# Substitutions in a nanobody against diaminopimelate epimerase

The target is diaminopimelate epimerase from Jeotgalibacillus, possibly a single domain of the protein. The site consists mainly of β-strand residues, with an adjoining loop and helix.

Target sequence: MFEDFRFYFDIHQVVATETDAYTVYVKTRILDHEKKEYFEGIVRVDLNPVGIFPKPADIAKSVAPNDLRRKLGMEIKRYIKPQRRFLYELA

Starting nanobody (VHH, 122 residues): QVQLQESGGGLVQAGGSLRLSCAASGRTISKYNMGWFRQAPGKEREFVAAVFSEGVPPYNADSVKGRFTISRDNAKNTVSLQMNSLKPEDTAVYYCAAAEGYPIMRSRYDYWGQGTQVTVSS

Structure prediction before any mutation:
């Protein structure tokens, strides 16, 4: 389904979990094609030297359609990737 | 399944403080994310604050940041809302609510209390 859903993200908090590992608490707001609020809440994202990993359980609690789950995960990664080093400093 | 009951509401002068409590029964709240919402006359119920089931930091609405503190006591099966520096615009019925996941929007909360009235006089 080709969608005009809009995704907005903000950093709620970053917490160090292990050496070189962090959890980012991302405030997530999704609007549907009619610009009505579809979801607002927190999605956790794990950061480590291997990569950026939005928690699948949090995505599943946020949106139901599988295509939308994949899109949310991709959009969160796109949001996090350019600011990784800044986020490490917020921990 | 889980039943929620708020208490601690009342009349208070502007600048004052109140502490709301939410007692849960039927199930432990240790696995639920807990929130407070409020509804002023003629307005929709709005999010106030959430405290989550794991090490997720509490989230507060911008309108209450720095003034309200949400906390949970899993051993007592209660959630509290400490409200400081109260203003007349904080006047509302306050509702305790429970959800899975980490929502901060009303439609994603499954269990609700009956509400407690908070009135802030000028």
């Amino acid at each position: 389904m080709f969608e005009d859903f809009r995704f907005y993200f903000d950093i709620h908090q970053v917490v160090a979990t292990e050496t070189d590992a962090y959890t980012v608490y991302v405030k997530t707001r999704i609007l549907d094609h009619e610009k009505k609020e579809y979801f607002e809440g927190i999605v956790r994202v794990d950061l480590n030297p291997v990569g950026i990993f939005p928690k699948p359980a949090d995505i599943a609690k946020s949106v139901a359609p599988n295509d939308l789950r994949r899109k949310l995960g991709m959009e969160i990664k796109r949001y996090i990737k350019p600011q990784r080093r800044f986020l490490y400093e917020l921990a | 399944q889980v039943q929620l009951q708020e208490s601690g509401g009342g009349l208070v002068q502007a600048g004052g403080s109140l502490r709301l409590s939410c007692a849960a029964s039927g199930r432990t709240i240790s696995k639920y994310n807990m929130g407070w919402f409020r509804q002023a006359p003629g307005k929709e119920r709005e999010f106030v604050a959430a405290v989550f089931s794991e090490g997720v930091p509490p989230y507060n609405a911008d309108s209450v940041k720095g003034r309200f503190t949400i906390s949970r006591d899993n051993a007592k099966n209660t959630v509290s809302l400490q409200m400081n520096s109260l203003k007349p615009e904080d006047t509302a019925v306050y509702y305790c609510a429970a959800a899975e996941g980490y929502p901060i929007m009303r439609s994603r909360y499954d269990y609700w209390g009956q509400g407690t009235q908070v009135t802030v006089s000028s």

Numbering is sequential along each chain and follows no antibody scheme. All structures and binding effects here are computed estimates, which only experiments could confirm.

At the start, the binder's CDR2 lies against target His12, Gln13, Tyr25, Lys27 and Ile42. CDR3 runs along target Glu37 to Arg44, pairing backbone to backbone with Glu40 and Ile42, and reaches the helix at Asp58, Lys61 and Ser62. Each round tests one binder substitution against the parent sequence, the best design so far.

## Round 1: Pro103Gly

The sequence containing Pro103Gly is predicted to bind the target much more loosely. In CDR3, Pro103 only grazes target Glu40 and Gly41, yet the glycine variant cannot be placed reliably on the target. Proline restricts the backbone, so in this sequence it may hold its strand-pairing neighbours in position. The parent is kept.

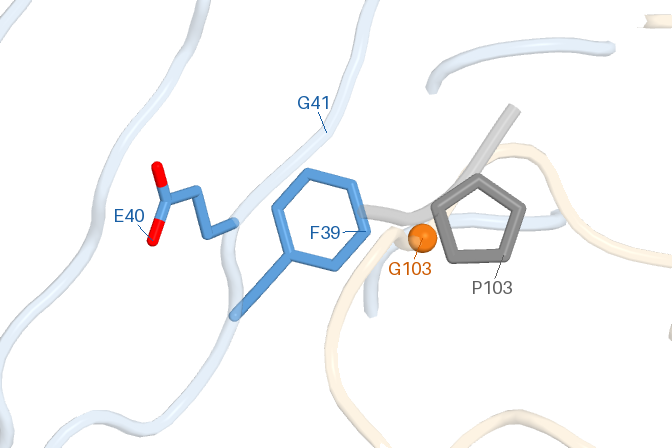
Pro103Gly beside target Phe39, Glu40 and Gly41, with the old side chain gray, the new one orange and target residues blue. Throughout, dashed lines are the polar contacts of just the one model drawn; the text goes by what most predictions agree on, which may be fewer bonds.

## Round 2: Gly55Ser

The Gly55Ser variant's predicted affinity is far lower than the parent's. The backbone of Gly55, in CDR2, hydrogen-bonds to target Tyr25, while serine leaves the binding arrangement uncertain. The loop may need a backbone shape that glycine adopts more easily. Gly55 stays.

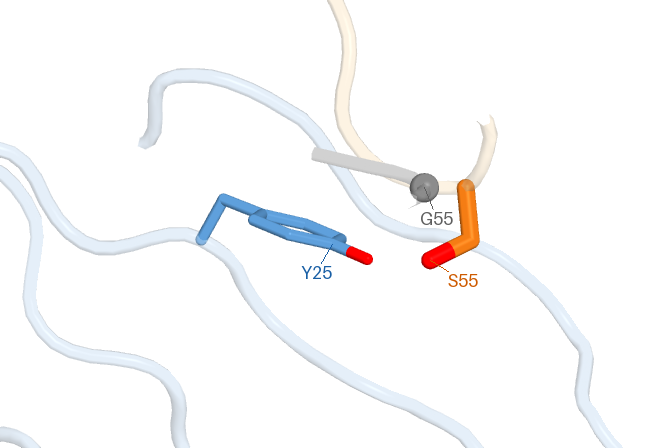
Gly55Ser near target Tyr25, with the variant overlaid on the earlier design's pose.

## Round 3: Gly101Trp

Carrying Gly101Trp, the binder forms a much weaker modelled interaction than the parent. Gly101 in CDR3 brushes target Lys61, and no dependable complex emerges with tryptophan. The bulky indole may not fit, or the loop may need glycine's flexibility. The substitution is dropped.

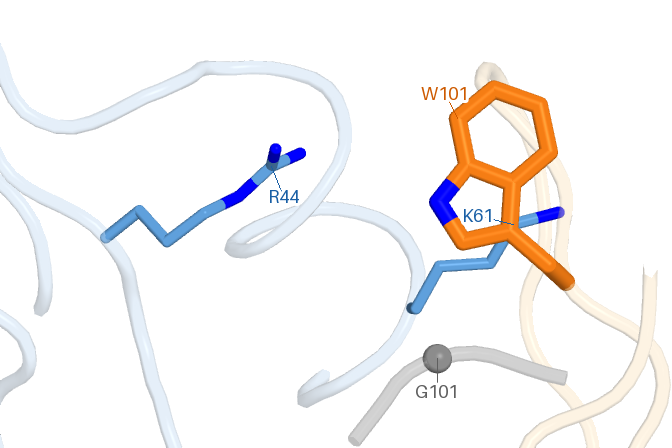
Gly101Trp near target Arg44 and Lys61, with the variant overlaid on the earlier design's pose.

## Round 4: Tyr59Trp

Adding Tyr59Trp should make binding tighter, according to the prediction. Tyr59 in CDR2 rests against target His12 and Lys27 and hydrogen-bonds to the latter. Tryptophan gives up His12 and the hydrogen bond, stays against Lys27 and reaches Gly41 and Ile42.

Elsewhere, binder Pro58 loses its backbone hydrogen bond to target His12, and binder Ile104 loses contact with Lys27. The broader ring probably outweighs these losses by covering the nonpolar patch where Gly41, lacking a side chain, leaves room beside Ile42. This variant becomes the parent sequence.

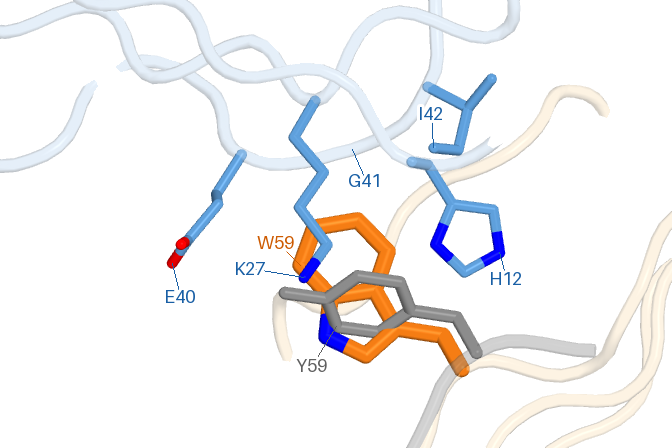
Tyr59Trp among target His12, Lys27, Glu40, Gly41 and Ile42.

## Round 5: Met105Asp

Met105Asp greatly weakens predicted binding. Met105 in CDR3 lies along target Glu37, Tyr38, Phe39 and Glu40, whereas aspartate makes only a hydrogen bond to the Glu40 backbone. Losing that coverage and placing a negative charge near two glutamates are both likely costs. Met105 stays.

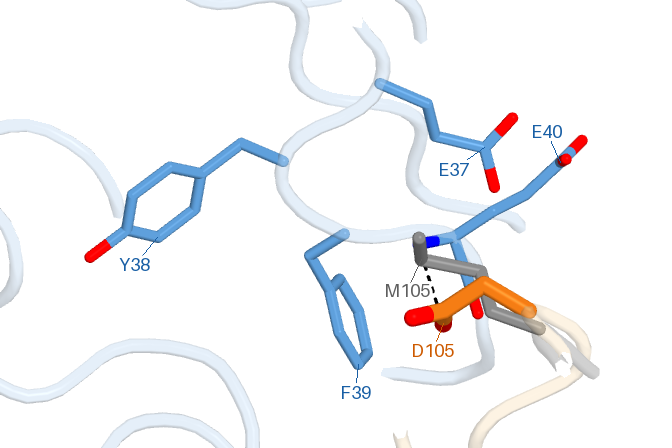
Met105Asp beside target Glu37, Tyr38, Phe39 and Glu40.

## Round 6: Pro103Gly with Trp59 present

With Pro103Gly in the current parent, the binder ends up binding better in the model. Both proline and glycine make only glancing contact with target Phe39, Glu40 and Gly41. Binder Ile104 gains contact with Gly41, while binder Tyr102 loses contact with target Asp58.

The only difference from round 1 is Trp59, so the effect depends on position 59. Perhaps tryptophan anchors the binder well enough for a more flexible CDR3 to settle against the strand. Gly103 joins the parent sequence.

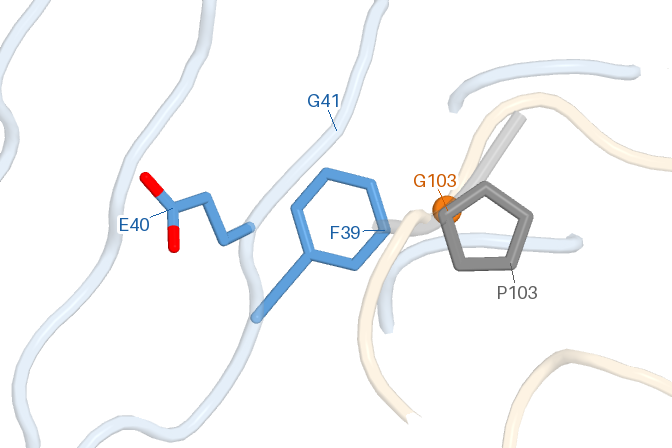
Pro103Gly beside target Phe39, Glu40 and Gly41.

## Round 7: Tyr102Lys

The sequence containing Tyr102Lys is expected to bind far more loosely. Tyr102 in CDR3 nestles against target Tyr25, Ile42 and Arg44 and pairs its backbone with Ile42. The lysine variant finds no reliable placement, plausibly because it removes the ring and brings a positive charge near Arg44. The parent is kept.

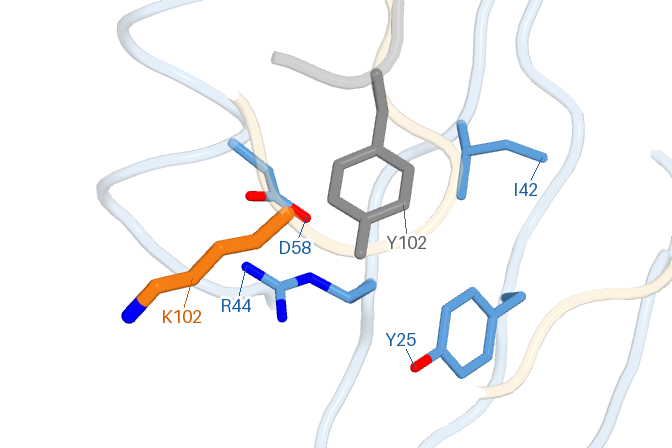
Tyr102Lys near target Tyr25, Ile42, Arg44 and Asp58, with the variant overlaid on the earlier design's pose.

## Round 8: Tyr102Val

The computed affinity of the Tyr102Val variant is much lower than the parent's. Again, tyrosine's contacts with target Tyr25, Ile42 and Arg44 give way to an uncertain complex. Valine is uncharged and suits strands, so the shared problem with lysine is probably the missing flat aromatic surface. Tyr102 stays.

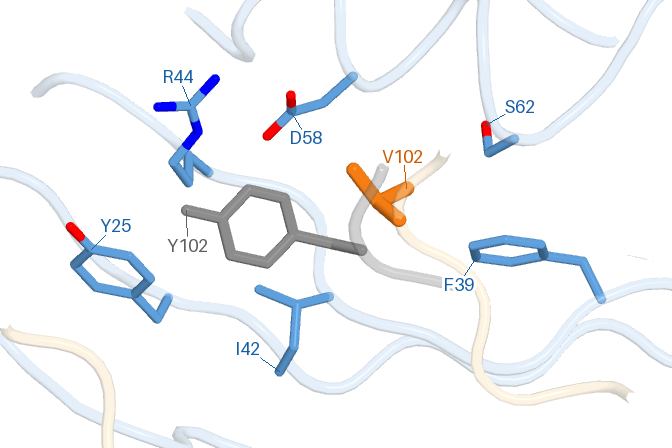
Tyr102Val with target Tyr25, Phe39, Ile42, Arg44, Asp58 and Ser62.

## Round 9: Pro57Ser

Carrying Pro57Ser, the binder forms a stronger predicted interaction than the parent. Pro57 in CDR2 sits against target His12 and Gln13, with a backbone hydrogen bond to His12. Serine keeps that bond and adds backbone and side-chain hydrogen bonds to Gln13. Binder Glu54 also gains contact and a hydrogen bond with target Tyr25, plus a salt bridge to Arg44.

Unlike proline, serine has a backbone NH to donate, which may help the loop pair with this strand. Ser57 is carried forward.

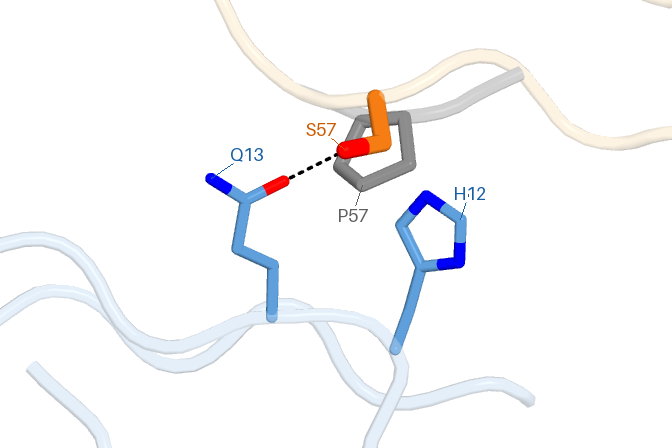
Pro57Ser beside target His12 and Gln13.

## Round 10: Pro58Met

Adding Pro58Met is predicted to make binding much weaker. Pro58 in CDR2 hardly meets target His12, while methionine forms a backbone hydrogen bond to it. However, binder Ser57 loses its own bond to His12 and now touches Tyr25, and binder Val56 loses contact with Gln13 and Tyr25. This shift suggests that Pro58 shapes the loop for its neighbours. The parent is kept.

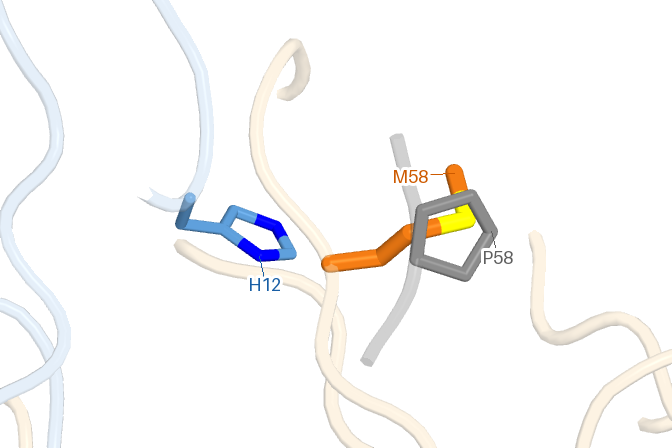
Pro58Met beside target His12.

## Round 11: Ser57Leu

Ser57Leu leaves modelled binding essentially unchanged. Leucine retains the backbone hydrogen bonds to target His12 and Gln13 and replaces serine's side-chain bond to Gln13 with nonpolar contact. Binder Gly55 gains a backbone bond to Gln13, while binder Glu54 loses its interactions with Tyr25 and Arg44. Those interactions therefore seem dispensable or replaceable. Ser57 stays.

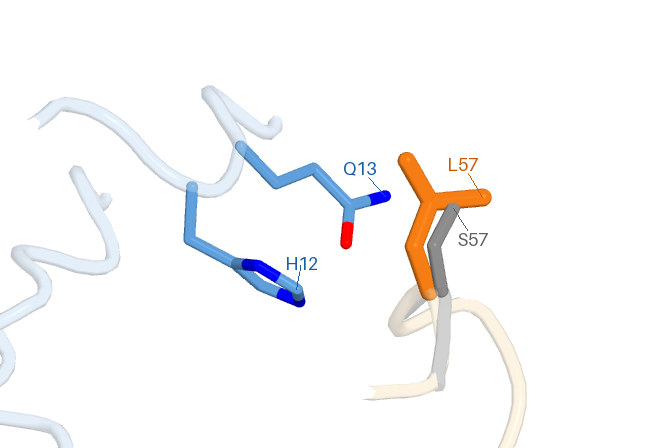
Ser57Leu beside target His12 and Gln13.

## Round 12: Tyr102Phe

With Tyr102Phe, the binder is expected to bind about as well as before. Both residues lie against target Ile42 and Arg44 and pair their backbone with Ile42. Taken with the lysine and valine results, this suggests that the ring matters and the hydroxyl adds little. The parent retains tyrosine.

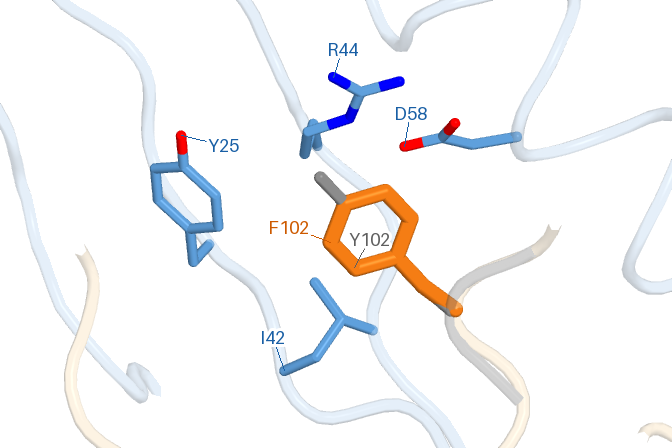
Tyr102Phe near target Tyr25, Ile42, Arg44 and Asp58.

## Round 13: Ser57Ala

The sequence containing Ser57Ala is predicted to bind about as tightly as the parent. Alanine loses the side-chain hydrogen bond to target Gln13 but keeps the backbone bonds to His12 and Gln13. The gain in round 9 thus probably owes more to replacing proline than to serine's hydroxyl. The parent is unchanged.

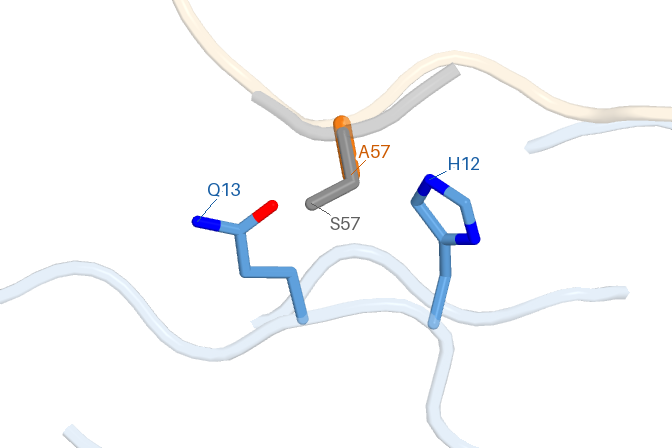
Ser57Ala beside target His12 and Gln13.

## Round 14: Trp59Leu

The Trp59Leu variant's modelled affinity is far below the parent's. Trp59 now spans target Lys27, Glu40, Gly41 and Ile42, while leucine reaches only His12 and Lys27. Binder Glu54 loses its close contact with target Tyr25, and framework Lys65 is no longer near the like-charged Lys27. Leucine appears too small to cover the patch, and any relief of repulsion does not compensate. Trp59 stays.

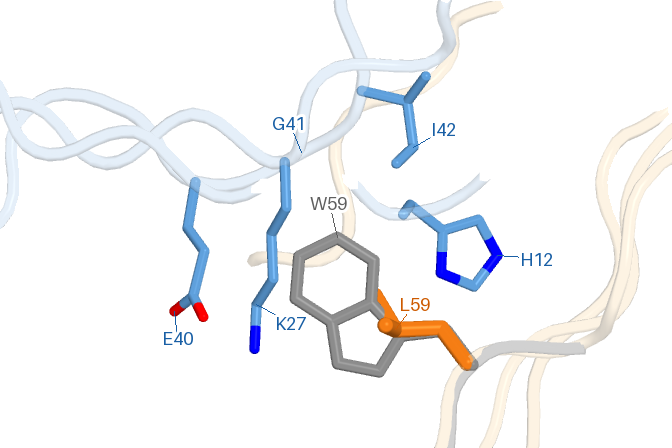
Trp59Leu among target His12, Lys27, Glu40, Gly41 and Ile42.

## Round 15: Trp59Tyr

Carrying Trp59Tyr, the binder forms a much weaker computed interaction than the parent. Tyrosine keeps contact with target Lys27 and Ile42 and hydrogen-bonds to Glu40, but no longer lies over Glu40 and Gly41. The larger indole seems worth more than that hydrogen bond. The reversion also recreates the pairing of Tyr59 with Gly103, which fared poorly in round 1. Tryptophan is retained.

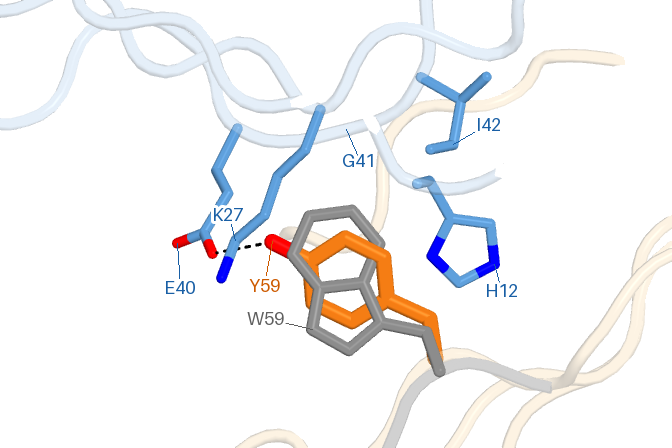
Trp59Tyr among target His12, Lys27, Glu40, Gly41 and Ile42.

## Round 16: Arg108Ala

Adding Arg108Ala should make little difference to predicted binding. Arg108 in CDR3 hydrogen-bonds to the backbone of target Tyr38, Lys61 and Ser62 and leans on Phe39, whereas alanine has no persistent target contact. The contacts do not explain why their loss costs so little. The parent keeps Arg108.

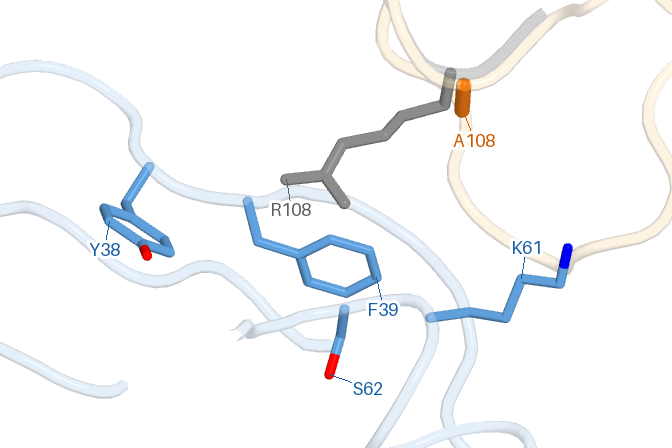
Arg108Ala near target Tyr38, Phe39, Lys61 and Ser62.

## Round 17: Ser57Thr

Ser57Thr leaves expected binding about the same. Threonine reproduces serine's backbone hydrogen bonds to target His12 and Gln13 and its side-chain bond to Gln13. The extra methyl group is tolerated, consistent with a position that works mainly through its backbone. Ser57 stays.

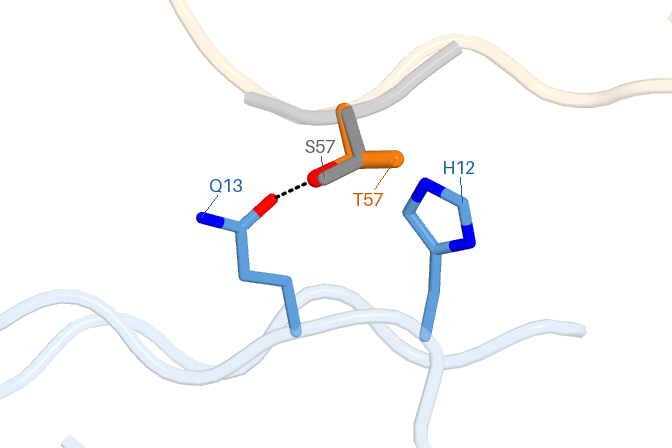
Ser57Thr beside target His12 and Gln13.

## Round 18: Pro58Asp

With Pro58Asp, the binder ends up binding much worse in the prediction. Aspartate replaces proline's faint contact with target His12 with a backbone hydrogen bond, so the contacts do not account for the drop. Since the chemically very different methionine also fares poorly, loss of proline's backbone constraint is a plausible common cause. The parent is kept.

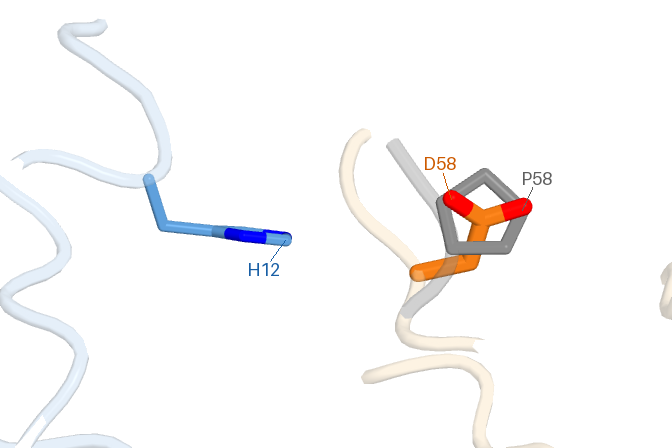
Pro58Asp beside target His12.

## The resulting design

The best design overall carries Pro57Ser, Tyr59Trp and Pro103Gly. It is predicted to bind far better than the starting nanobody, and its interface is modelled with confidence.

Final sequence: QVQLQESGGGLVQAGGSLRLSCAASGRTISKYNMGWFRQAPGKEREFVAAVFSEGVSPWNADSVKGRFTISRDNAKNTVSLQMNSLKPEDTAVYYCAAAEGYGIMRSRYDYWGQGTQVTVSS

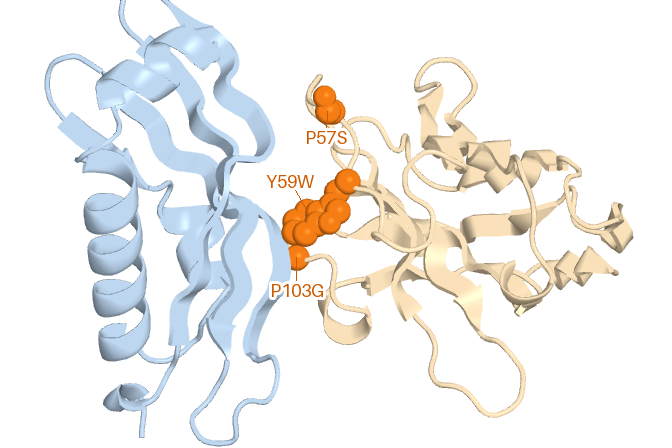
The whole final complex, with the target pale blue, the binder pale orange and the side chains changed by Pro57Ser, Tyr59Trp and Pro103Gly as orange spheres.

## What this target wants from a binder

The predictions favor backbone pairing with the target's strands, supported by broad side chains. Binder position 59 is best as tryptophan, spanning target Lys27 and Glu40 to Ile42. Position 102 needs an aromatic ring, tyrosine or phenylalanine, against target Ile42 and Arg44. Methionine at 105 suits the stretch from target Glu37 to Glu40, while the backbones of binder residues 102 and 104 pair with Ile42 and Glu40.

Position 57 appears to need a backbone able to bond with target His12 and Gln13, and serine, alanine, threonine and leucine serve about equally. The models also favor keeping binder Gly55, Pro58 and Gly101, probably for loop shape or clearance. Glycine at 103 helps alongside Trp59 but is very costly in the starting sequence. Arg108 can give way to alanine despite its contacts.

The predictions argue against leucine or tyrosine at 59, lysine or valine at 102, aspartate at 105 and bulk at 101. They also disfavor trading Trp59's coverage, Met105's coverage or Pro58's ring for an extra hydrogen bond.